# Mutations in a nanobody designed against a pectinesterase inhibitor

The target was a pectinesterase inhibitor from *Corchorus olitorius*.

Target sequence: MVCTQRYDNALYALNMTAIPAFDEKNYYEAYHAVSIAGHCATTCNDVCNEGGLTMFQQHNNEIYAFTSVVQSLLIKLVPADQL

Starting nanobody, numbered sequentially: EVQLQESGGGLVQAGGSLRLSCAASGRTSSILVVGWFRQAPGKEREFVAEIFWNVDITYYADSVKGRFTISRDNAKNTVYLQMNSLKPEDTAVYYCAAKPMGPGGYRYWGQGTQVTVSS

Backbone model:
């Protein structure tokens, strides 16, 4: 249950926050939202693994890998004083 | 960089309440999430609760759900942990920590504040 909430929050951050922010050239907000998704995916795996629930592990790993790549590209667009 | 200062720890009777504060300073625009961790003597540090800096998302460890509430005051750059219905098992050093945007984990840590719950 708790892992599902973190997973849903990760997808919301990507689809409903990061993408619109990027389209508006608000790169700080896009980077922030992508960072939320990566964090939630990582911590969801931690919670599920402790409880023996691995059903979301592959999806969370894919989200984390995606967010890591996107972060490496976006960080170059974020004003340095906001990092 | 980010600096964190905890306050509000102390001695309290079982069933009582305490409110911890974590004041952040420095490059606070870089903060993604602030969390509370605790460590009892002879045990590993454990997650208690976390709150995102700019969105109203919170998560709690199962052992504190319904008793602890994490909150944020944006004007003061401060995160609070309201601890109610305290039990002797809550006795620990409580640490505030911050994770910046980007990959990695909690990078910035306060010095810790002692919470002691007597029976």
């Amino acid at each position: 249950m708790v892992c599902t909430q973190r997973y849903d929050n990760a997808l919301y951050a990507l689809n409903m926050t990061a993408i619109p922010a990027f389209d508006e050239k608000n790169y700080y907000e896009a980077y922030h939202a992508v960072s939320i998704a990566g964090h939630c995916a990582t911590t969801c795996n931690d919670v599920c693994n402790e409880g023996g629930l691995t059903m979301f592990q592959q999806h969370n790993n894919e989200i984390y890998a995606f967010t890591s790549v996107v972060q490496s590209l976006l960080i170059k667009l974020v004003p340095a004083d906001q990092l | 960089e980010v600096q964190l200062q905890e306050s509000g720890g102390g001695l309290v009777q079982a069933g009582g309440s305490l409110r911890l504060s974590c004041a952040a300073s420095g490059r606070t625009s870089s903060i993604l999430v602030v969390g509370w961790f605790r460590q009892a003597p002879g045990k590993e540090r454990e997650f208690v609760a976390e709150i995102f800096w700019n969105v109203d998302i919170t998560y709690y460890a199962d052992s504190v759900k319904g008793r602890f509430t994490i909150s944020r005051d944006n004007a003061k750059n401060t995160v609070y942990l309201q601890m109610n219905s305290l039990k002797p098992e809550d006795t620990a050093v409580y640490y505030c920590a911050a994770k910046p945007m980007g990959p990695g984990g909690y990078r910035y840590w306060g010095q810790g504040t002692q919470v002691t719950v007597s029976s």

All structures and binding effects described here were predicted by computation, and none was measured.

## Round 1: p.Lys99Ser

The binder's Lys99, in CDR3, lay against target His39 and hydrogen-bonded to it. With serine there, predicted affinity was essentially unchanged, and the starting nanobody remained the working design. Ser99 hardly reached the histidine, suggesting that the lysine's contact had added little.

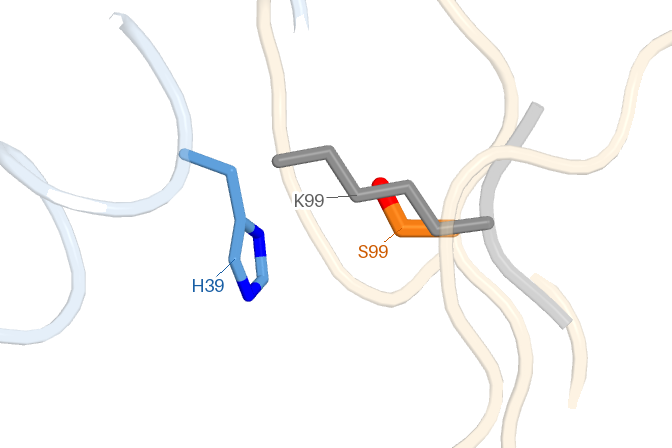
The p.Lys99Ser mutation beside target His39, with the old side chain gray, the new one orange and target residues blue. Dashes in these pictures mark polar contacts in a single prediction; a bond that most other predictions lack is treated as absent in the text.

## Round 2: p.Arg27Trp and p.Lys99Tyr

Arg27 in CDR1, which grazed target Leu83, became tryptophan, while Lys99 became tyrosine. Predicted affinity stayed about level, and neither mutation was kept. Trp27 found no stable partner, and Tyr99 rested on target His39 without a hydrogen bond, again implying that the lysine was dispensable.

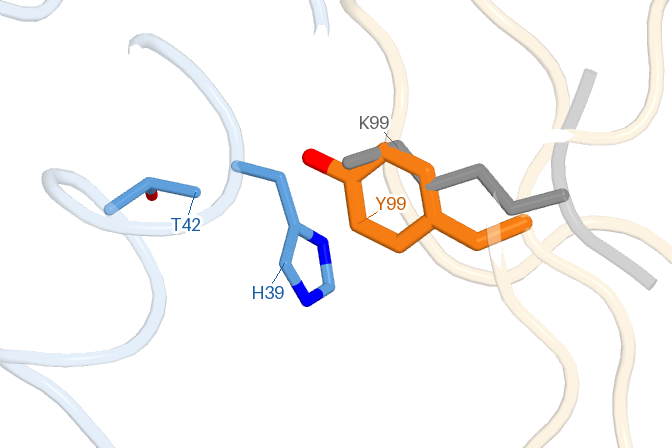
The p.Lys99Tyr mutation with target His39 and Thr42.

## Round 3: p.Asn54Leu, p.Tyr59Phe and p.Lys99Glu

In CDR2, Asn54 brushed target Tyr28 and His32, while Tyr59 contacted target Gln5, Arg6 and Cys40 and hydrogen-bonded to Asn9. Both were mutated along with Lys99. The variant was predicted to bind more tightly and became the working design.

Leu54 settled against target Tyr28 and His32, Phe59 kept the tyrosine's neighbours without its hydrogen bond, and Glu99 bonded to target His39 as lysine had. Leucine may have helped by covering the target's rings with a nonpolar surface, but its effect was not isolated.

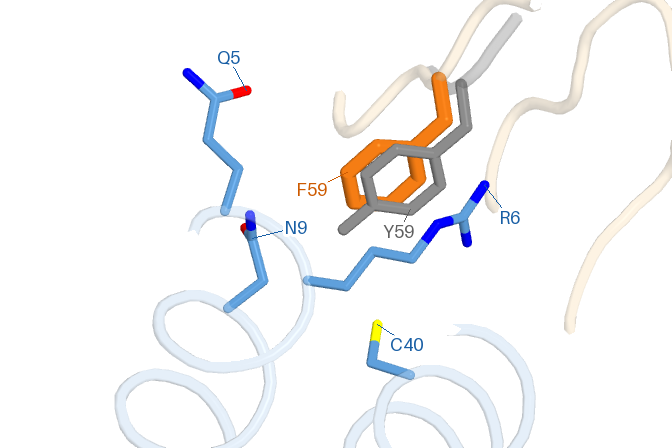
The p.Tyr59Phe mutation among target Gln5, Arg6, Asn9 and Cys40.

## Round 4: p.Leu32Ser

Leu32 in CDR1 nestled among His32, Ser35, Ile36 and His39 on one face of a target helix. Serine made predicted affinity far lower and was discarded. The complex could not be modelled reliably, but a small polar residue probably could not replace the leucine's hydrophobic bulk.

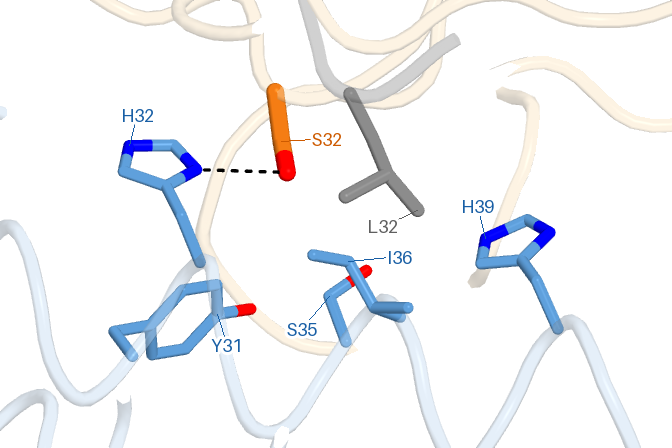
The site of p.Leu32Ser, with target Tyr31, His32, Ser35, Ile36 and His39.

## Round 5: p.Phe59Lys

The binder's Phe59 lay across target Gln5, Arg6, Asn9 and Cys40. The lysine variant was predicted to bind more weakly and was dropped. Lys59 hydrogen-bonded to the backbone of target Thr43 but brought its positive charge near target Arg6, and repulsion probably outweighed the gain.

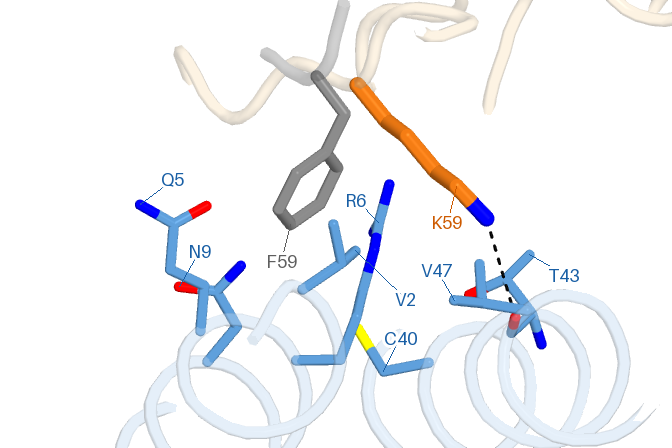
The p.Phe59Lys mutation with nearby target residues, including Arg6 and Thr43.

## Round 6: p.Phe59Leu

Leucine next replaced the same ring beside target Arg6. Predicted affinity was comparable, so phenylalanine stayed. Leu59 reached only target Gln5 and Arg6, which suggested that neither aromaticity nor contact with target Asn9 and Cys40 was essential here.

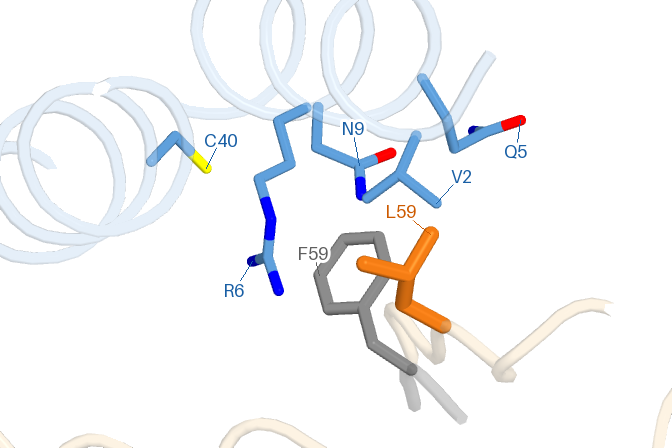
The p.Phe59Leu mutation with target Val2, Gln5, Arg6, Asn9 and Cys40.

## Round 7: p.Gly102Pro

Gly102 in CDR3 formed a backbone hydrogen bond to target Ser35. With proline, predicted affinity was higher, and the mutation joined the working design.

Pro102 lost that bond and only skimmed target Tyr31, Ser35 and Gln71. Elsewhere, binder Leu32 and Leu54 gained backbone hydrogen bonds to target His32, while Phe59 withdrew from target Asn9 and Cys40. Proline restricts backbone motion, so it may have held the loop in a favorable shape.

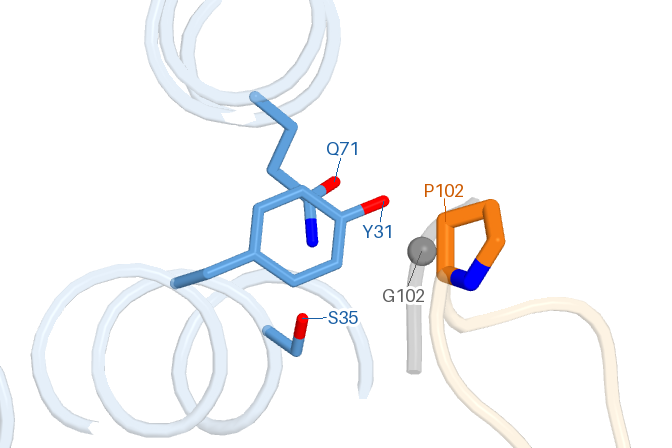
The p.Gly102Pro mutation near target Tyr31, Ser35 and Gln71.

## Round 8: p.Ser29Trp and p.Val33Leu

In CDR1, Ser29 hydrogen-bonded to target Tyr28 and the backbone of Gln82, while Val33 just reached target His39. The double mutant was predicted to bind much more weakly and was set aside.

Trp29 leaned on target Gln82 and Leu83 but lost the bond to Gln82, and Leu33 pressed on target His39. Binder Leu54 also lost its bond to target His32, so either larger residue may have shifted the fit.

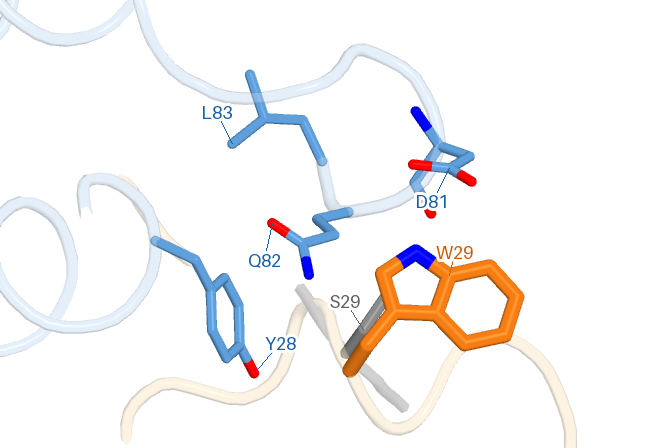
The p.Ser29Trp mutation with target Tyr28, Asp81, Gln82 and Leu83.

## Round 9: p.Leu32Gln

Binder Leu32 now contacted target His32, Ser35 and Ile36. Predicted affinity was far lower with glutamine, and leucine was retained. As with serine, no dependable model of the complex emerged. Since glutamine is closer to leucine in size, the site appeared to need nonpolar character as well as volume.

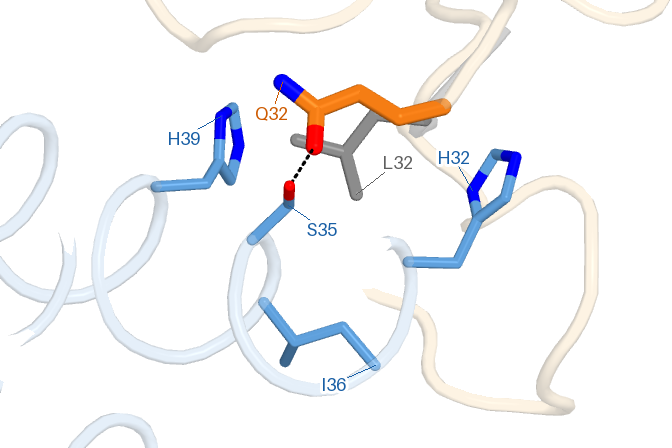
The site of p.Leu32Gln, with target His32, Ser35, Ile36 and His39.

## Round 10: p.Phe52Leu

Phe52 in CDR2 spanned target Ile36 and His39. The leucine variant, predicted to bind far more weakly, was rejected. Leu52 touched only Ile36, and binder Glu50 also lost its close fit against His39. The broad aromatic ring probably helped enclose that target histidine.

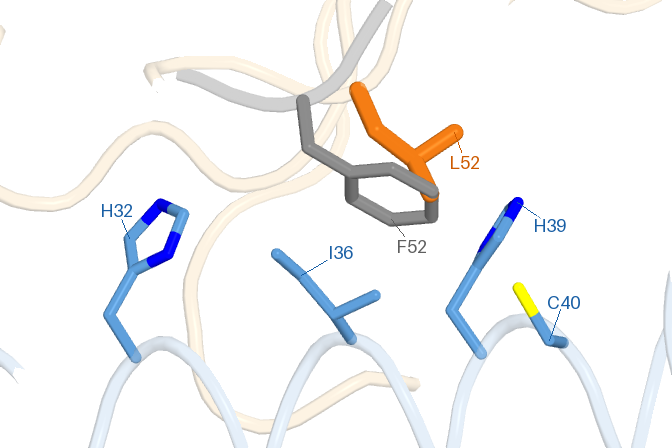
The p.Phe52Leu mutation facing target His32, Ile36, His39 and Cys40.

## Round 11: p.Phe59Tyr, p.Glu99Asp and p.Gly104Asp

Before these mutations, Phe59 contacted target Gln5 and Arg6, Glu99 bonded to target His39, and Gly104 in CDR3 grazed target Tyr64. Together the changes gave much lower predicted affinity, and none was kept.

Tyr59 added a hydrogen bond to target Asn9, and both aspartates preserved the earlier contacts. However, binder Arg27 and Ser29 lost their hydrogen bonds to the target. This loosening of CDR1 may explain the decline, though it could not be traced to one mutation.

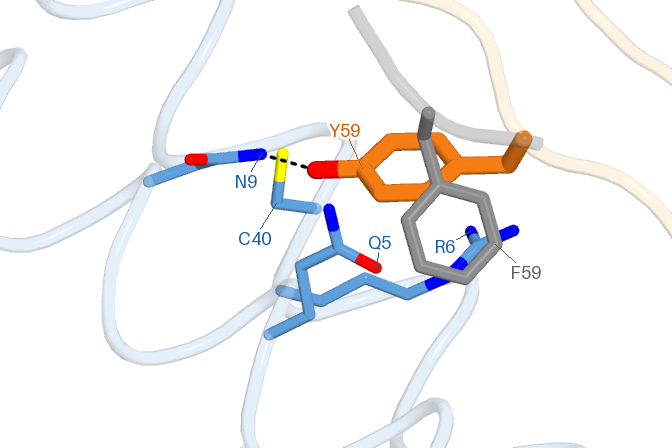
The p.Phe59Tyr mutation with target Gln5, Arg6, Asn9 and Cys40.

## Round 12: p.Arg27Ser, p.Leu32Met and p.Val55Phe

Arg27 bonded to the backbone of target Leu83, Leu32 sat on its target helix, and Val55 in CDR2 touched target Thr17 and Ile36. Replacing all three lowered predicted affinity sharply, leaving the working design unchanged.

Phe55 spread onto target Glu29, His32 and Ala33, but Ser27 made no lasting contact and Met32 lost target His32 and Ile36. Wider contact at one position apparently did not offset disruption elsewhere.

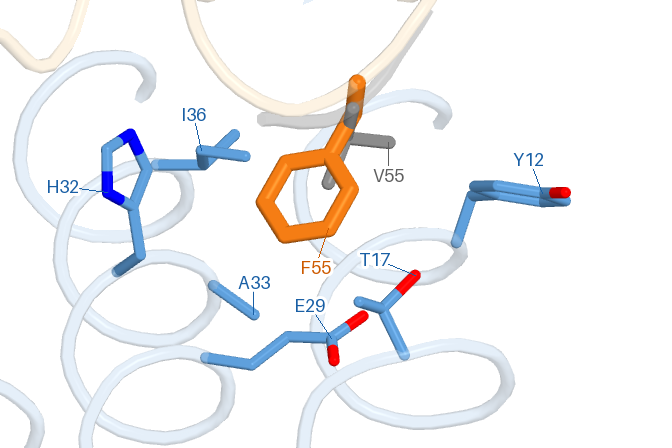
The p.Val55Phe mutation among target Tyr12, Thr17, Glu29, His32, Ala33 and Ile36.

## Round 13: p.Phe59Gln

Phe59, still against target Gln5 and Arg6, became glutamine. This variant was predicted to bind about as tightly and was not adopted. Gln59 kept contact with Arg6 and hydrogen-bonded to target Asn9, perhaps balancing the loss of binder Glu50's salt bridge with Arg6.

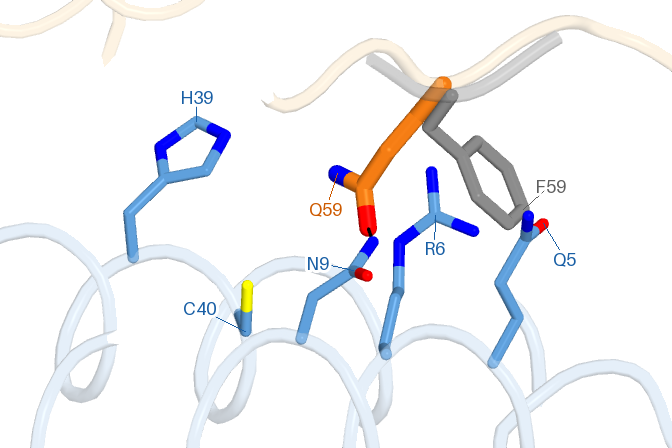
The p.Phe59Gln mutation with target Gln5, Arg6, Asn9, His39 and Cys40.

## Round 14: p.Leu54Asp, p.Thr58Ser and p.Tyr106Phe

Leu54 covered target Tyr28, Glu29 and His32, Thr58 in CDR2 made a backbone hydrogen bond to target Gln5, and Tyr106 in CDR3 touched target His39. The triple mutant had far lower predicted affinity and was discarded.

Asp54 scarcely reached His32, Ser58 disengaged, and Phe106 stayed against His39. Binder Arg27 and Ser29 again lost their hydrogen bonds. Placing a carboxylate near target Glu29 was a plausible cause, although it was not tested alone.

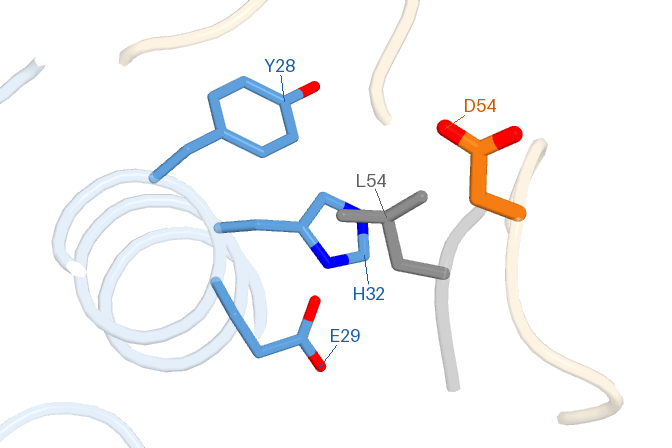
The p.Leu54Asp mutation near target Tyr28, Glu29 and His32.

## Round 15: p.Tyr106Asp and p.Arg107Lys

In CDR3, Tyr106 rested on target His39, whereas Arg107 had no persistent target contact. With both mutated, the nanobody was predicted to bind more tightly and became the working design. Neither new residue engaged the target steadily. Binder Leu32 regained contact with His39 while Glu99 kept only its hydrogen bond there, but these shifts did not clearly explain the gain.

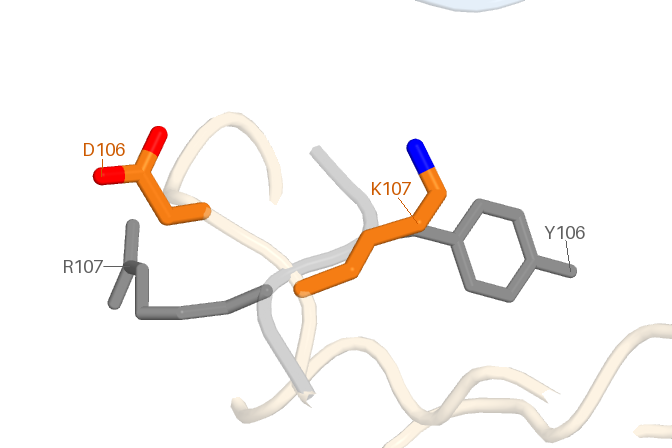
The p.Tyr106Asp and p.Arg107Lys mutations, with the previous binder superimposed on the new pose and no target residue near enough to draw.

## Round 16: p.Phe59Tyr

Phe59, beside target Gln5 and Arg6, was returned to tyrosine, this time alone. Predicted affinity was lower, so phenylalanine remained. Tyr59 hydrogen-bonded to target Asn9, but binder Val55 lost target Ile36 and binder Ile57 lost target Tyr12. Glutamine had bonded to Asn9 without penalty, so the cost may have come from accommodating the longer, rigid side chain.

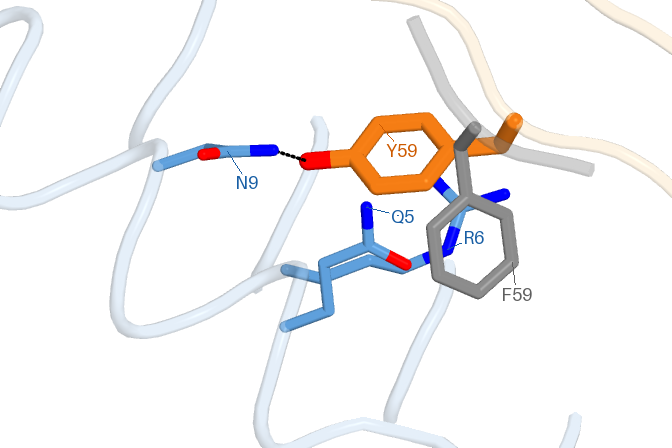
The p.Phe59Tyr mutation beside target Gln5, Arg6 and Asn9.

## Round 17: p.Leu54Phe

Binder Leu54 lay against target Tyr28, Glu29 and His32. With phenylalanine, the design was predicted to bind more weakly, and leucine was kept. Phe54 still touched both target rings but lost Glu29 and the backbone hydrogen bond to His32, suggesting that it was too bulky to sit as closely.

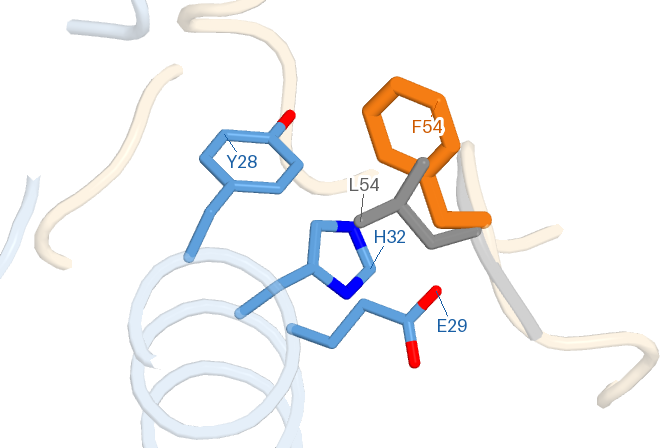
The p.Leu54Phe mutation with target Tyr28, Glu29 and His32.

## Round 18: p.Val33Tyr

Binder Val33 made only glancing contact with target His39. Tyrosine gave much lower predicted affinity and was not retained. Tyr33 lay against that histidine, while binder Leu32 lost contact with it and Leu54 lost its bond to target His32. Crowding was the likely cause, consistent with round 8.

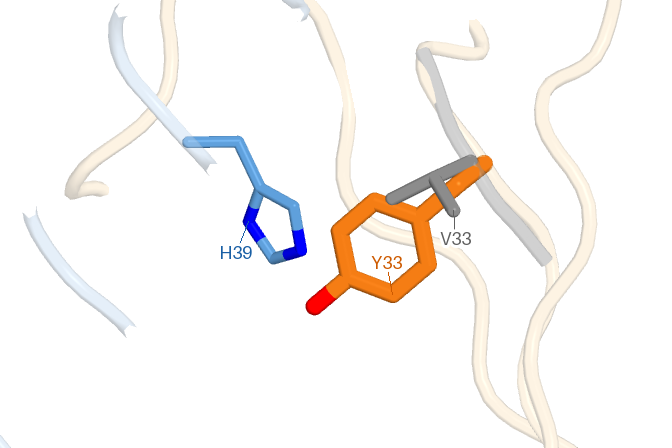
The p.Val33Tyr mutation beside target His39.

## The final design and what the predictions favored

The best design came from round 15 and carried p.Asn54Leu, p.Tyr59Phe, p.Lys99Glu, p.Gly102Pro, p.Tyr106Asp and p.Arg107Lys. Its interface was modelled with confidence, and its predicted affinity was far higher than the starting nanobody's.

Final sequence: EVQLQESGGGLVQAGGSLRLSCAASGRTSSILVVGWFRQAPGKEREFVAEIFWLVDITFYADSVKGRFTISRDNAKNTVYLQMNSLKPEDTAVYYCAAEPMPPGGDKYWGQGTQVTVSS

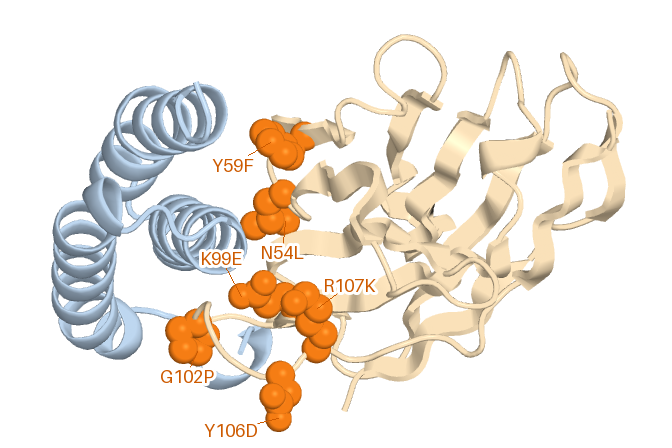
The final complex, with the target pale blue, the binder pale orange and side chains that differ from the start as orange spheres.

The predictions favored a snug hydrophobic fit along the target helix bearing His32, Ile36 and His39, supplied by binder leucines at 32 and 54 and an aromatic ring at 52. They also favored proline at 102, despite its slight direct contact. Around this core, binder Glu50 paired with target Arg6, Glu50 and Glu99 hydrogen-bonded to target His39, and Arg27 and Ser29 held the target's C-terminal backbone.

Binder position 99 appeared tolerant, and 59 accepted phenylalanine, leucine or glutamine, although lysine and tyrosine were disfavored. The predictions also argued against polar residues at 32, a smaller aliphatic residue at 52, and aromatic bulk at 33 or 54. New contacts tended not to pay when they displaced those of the core.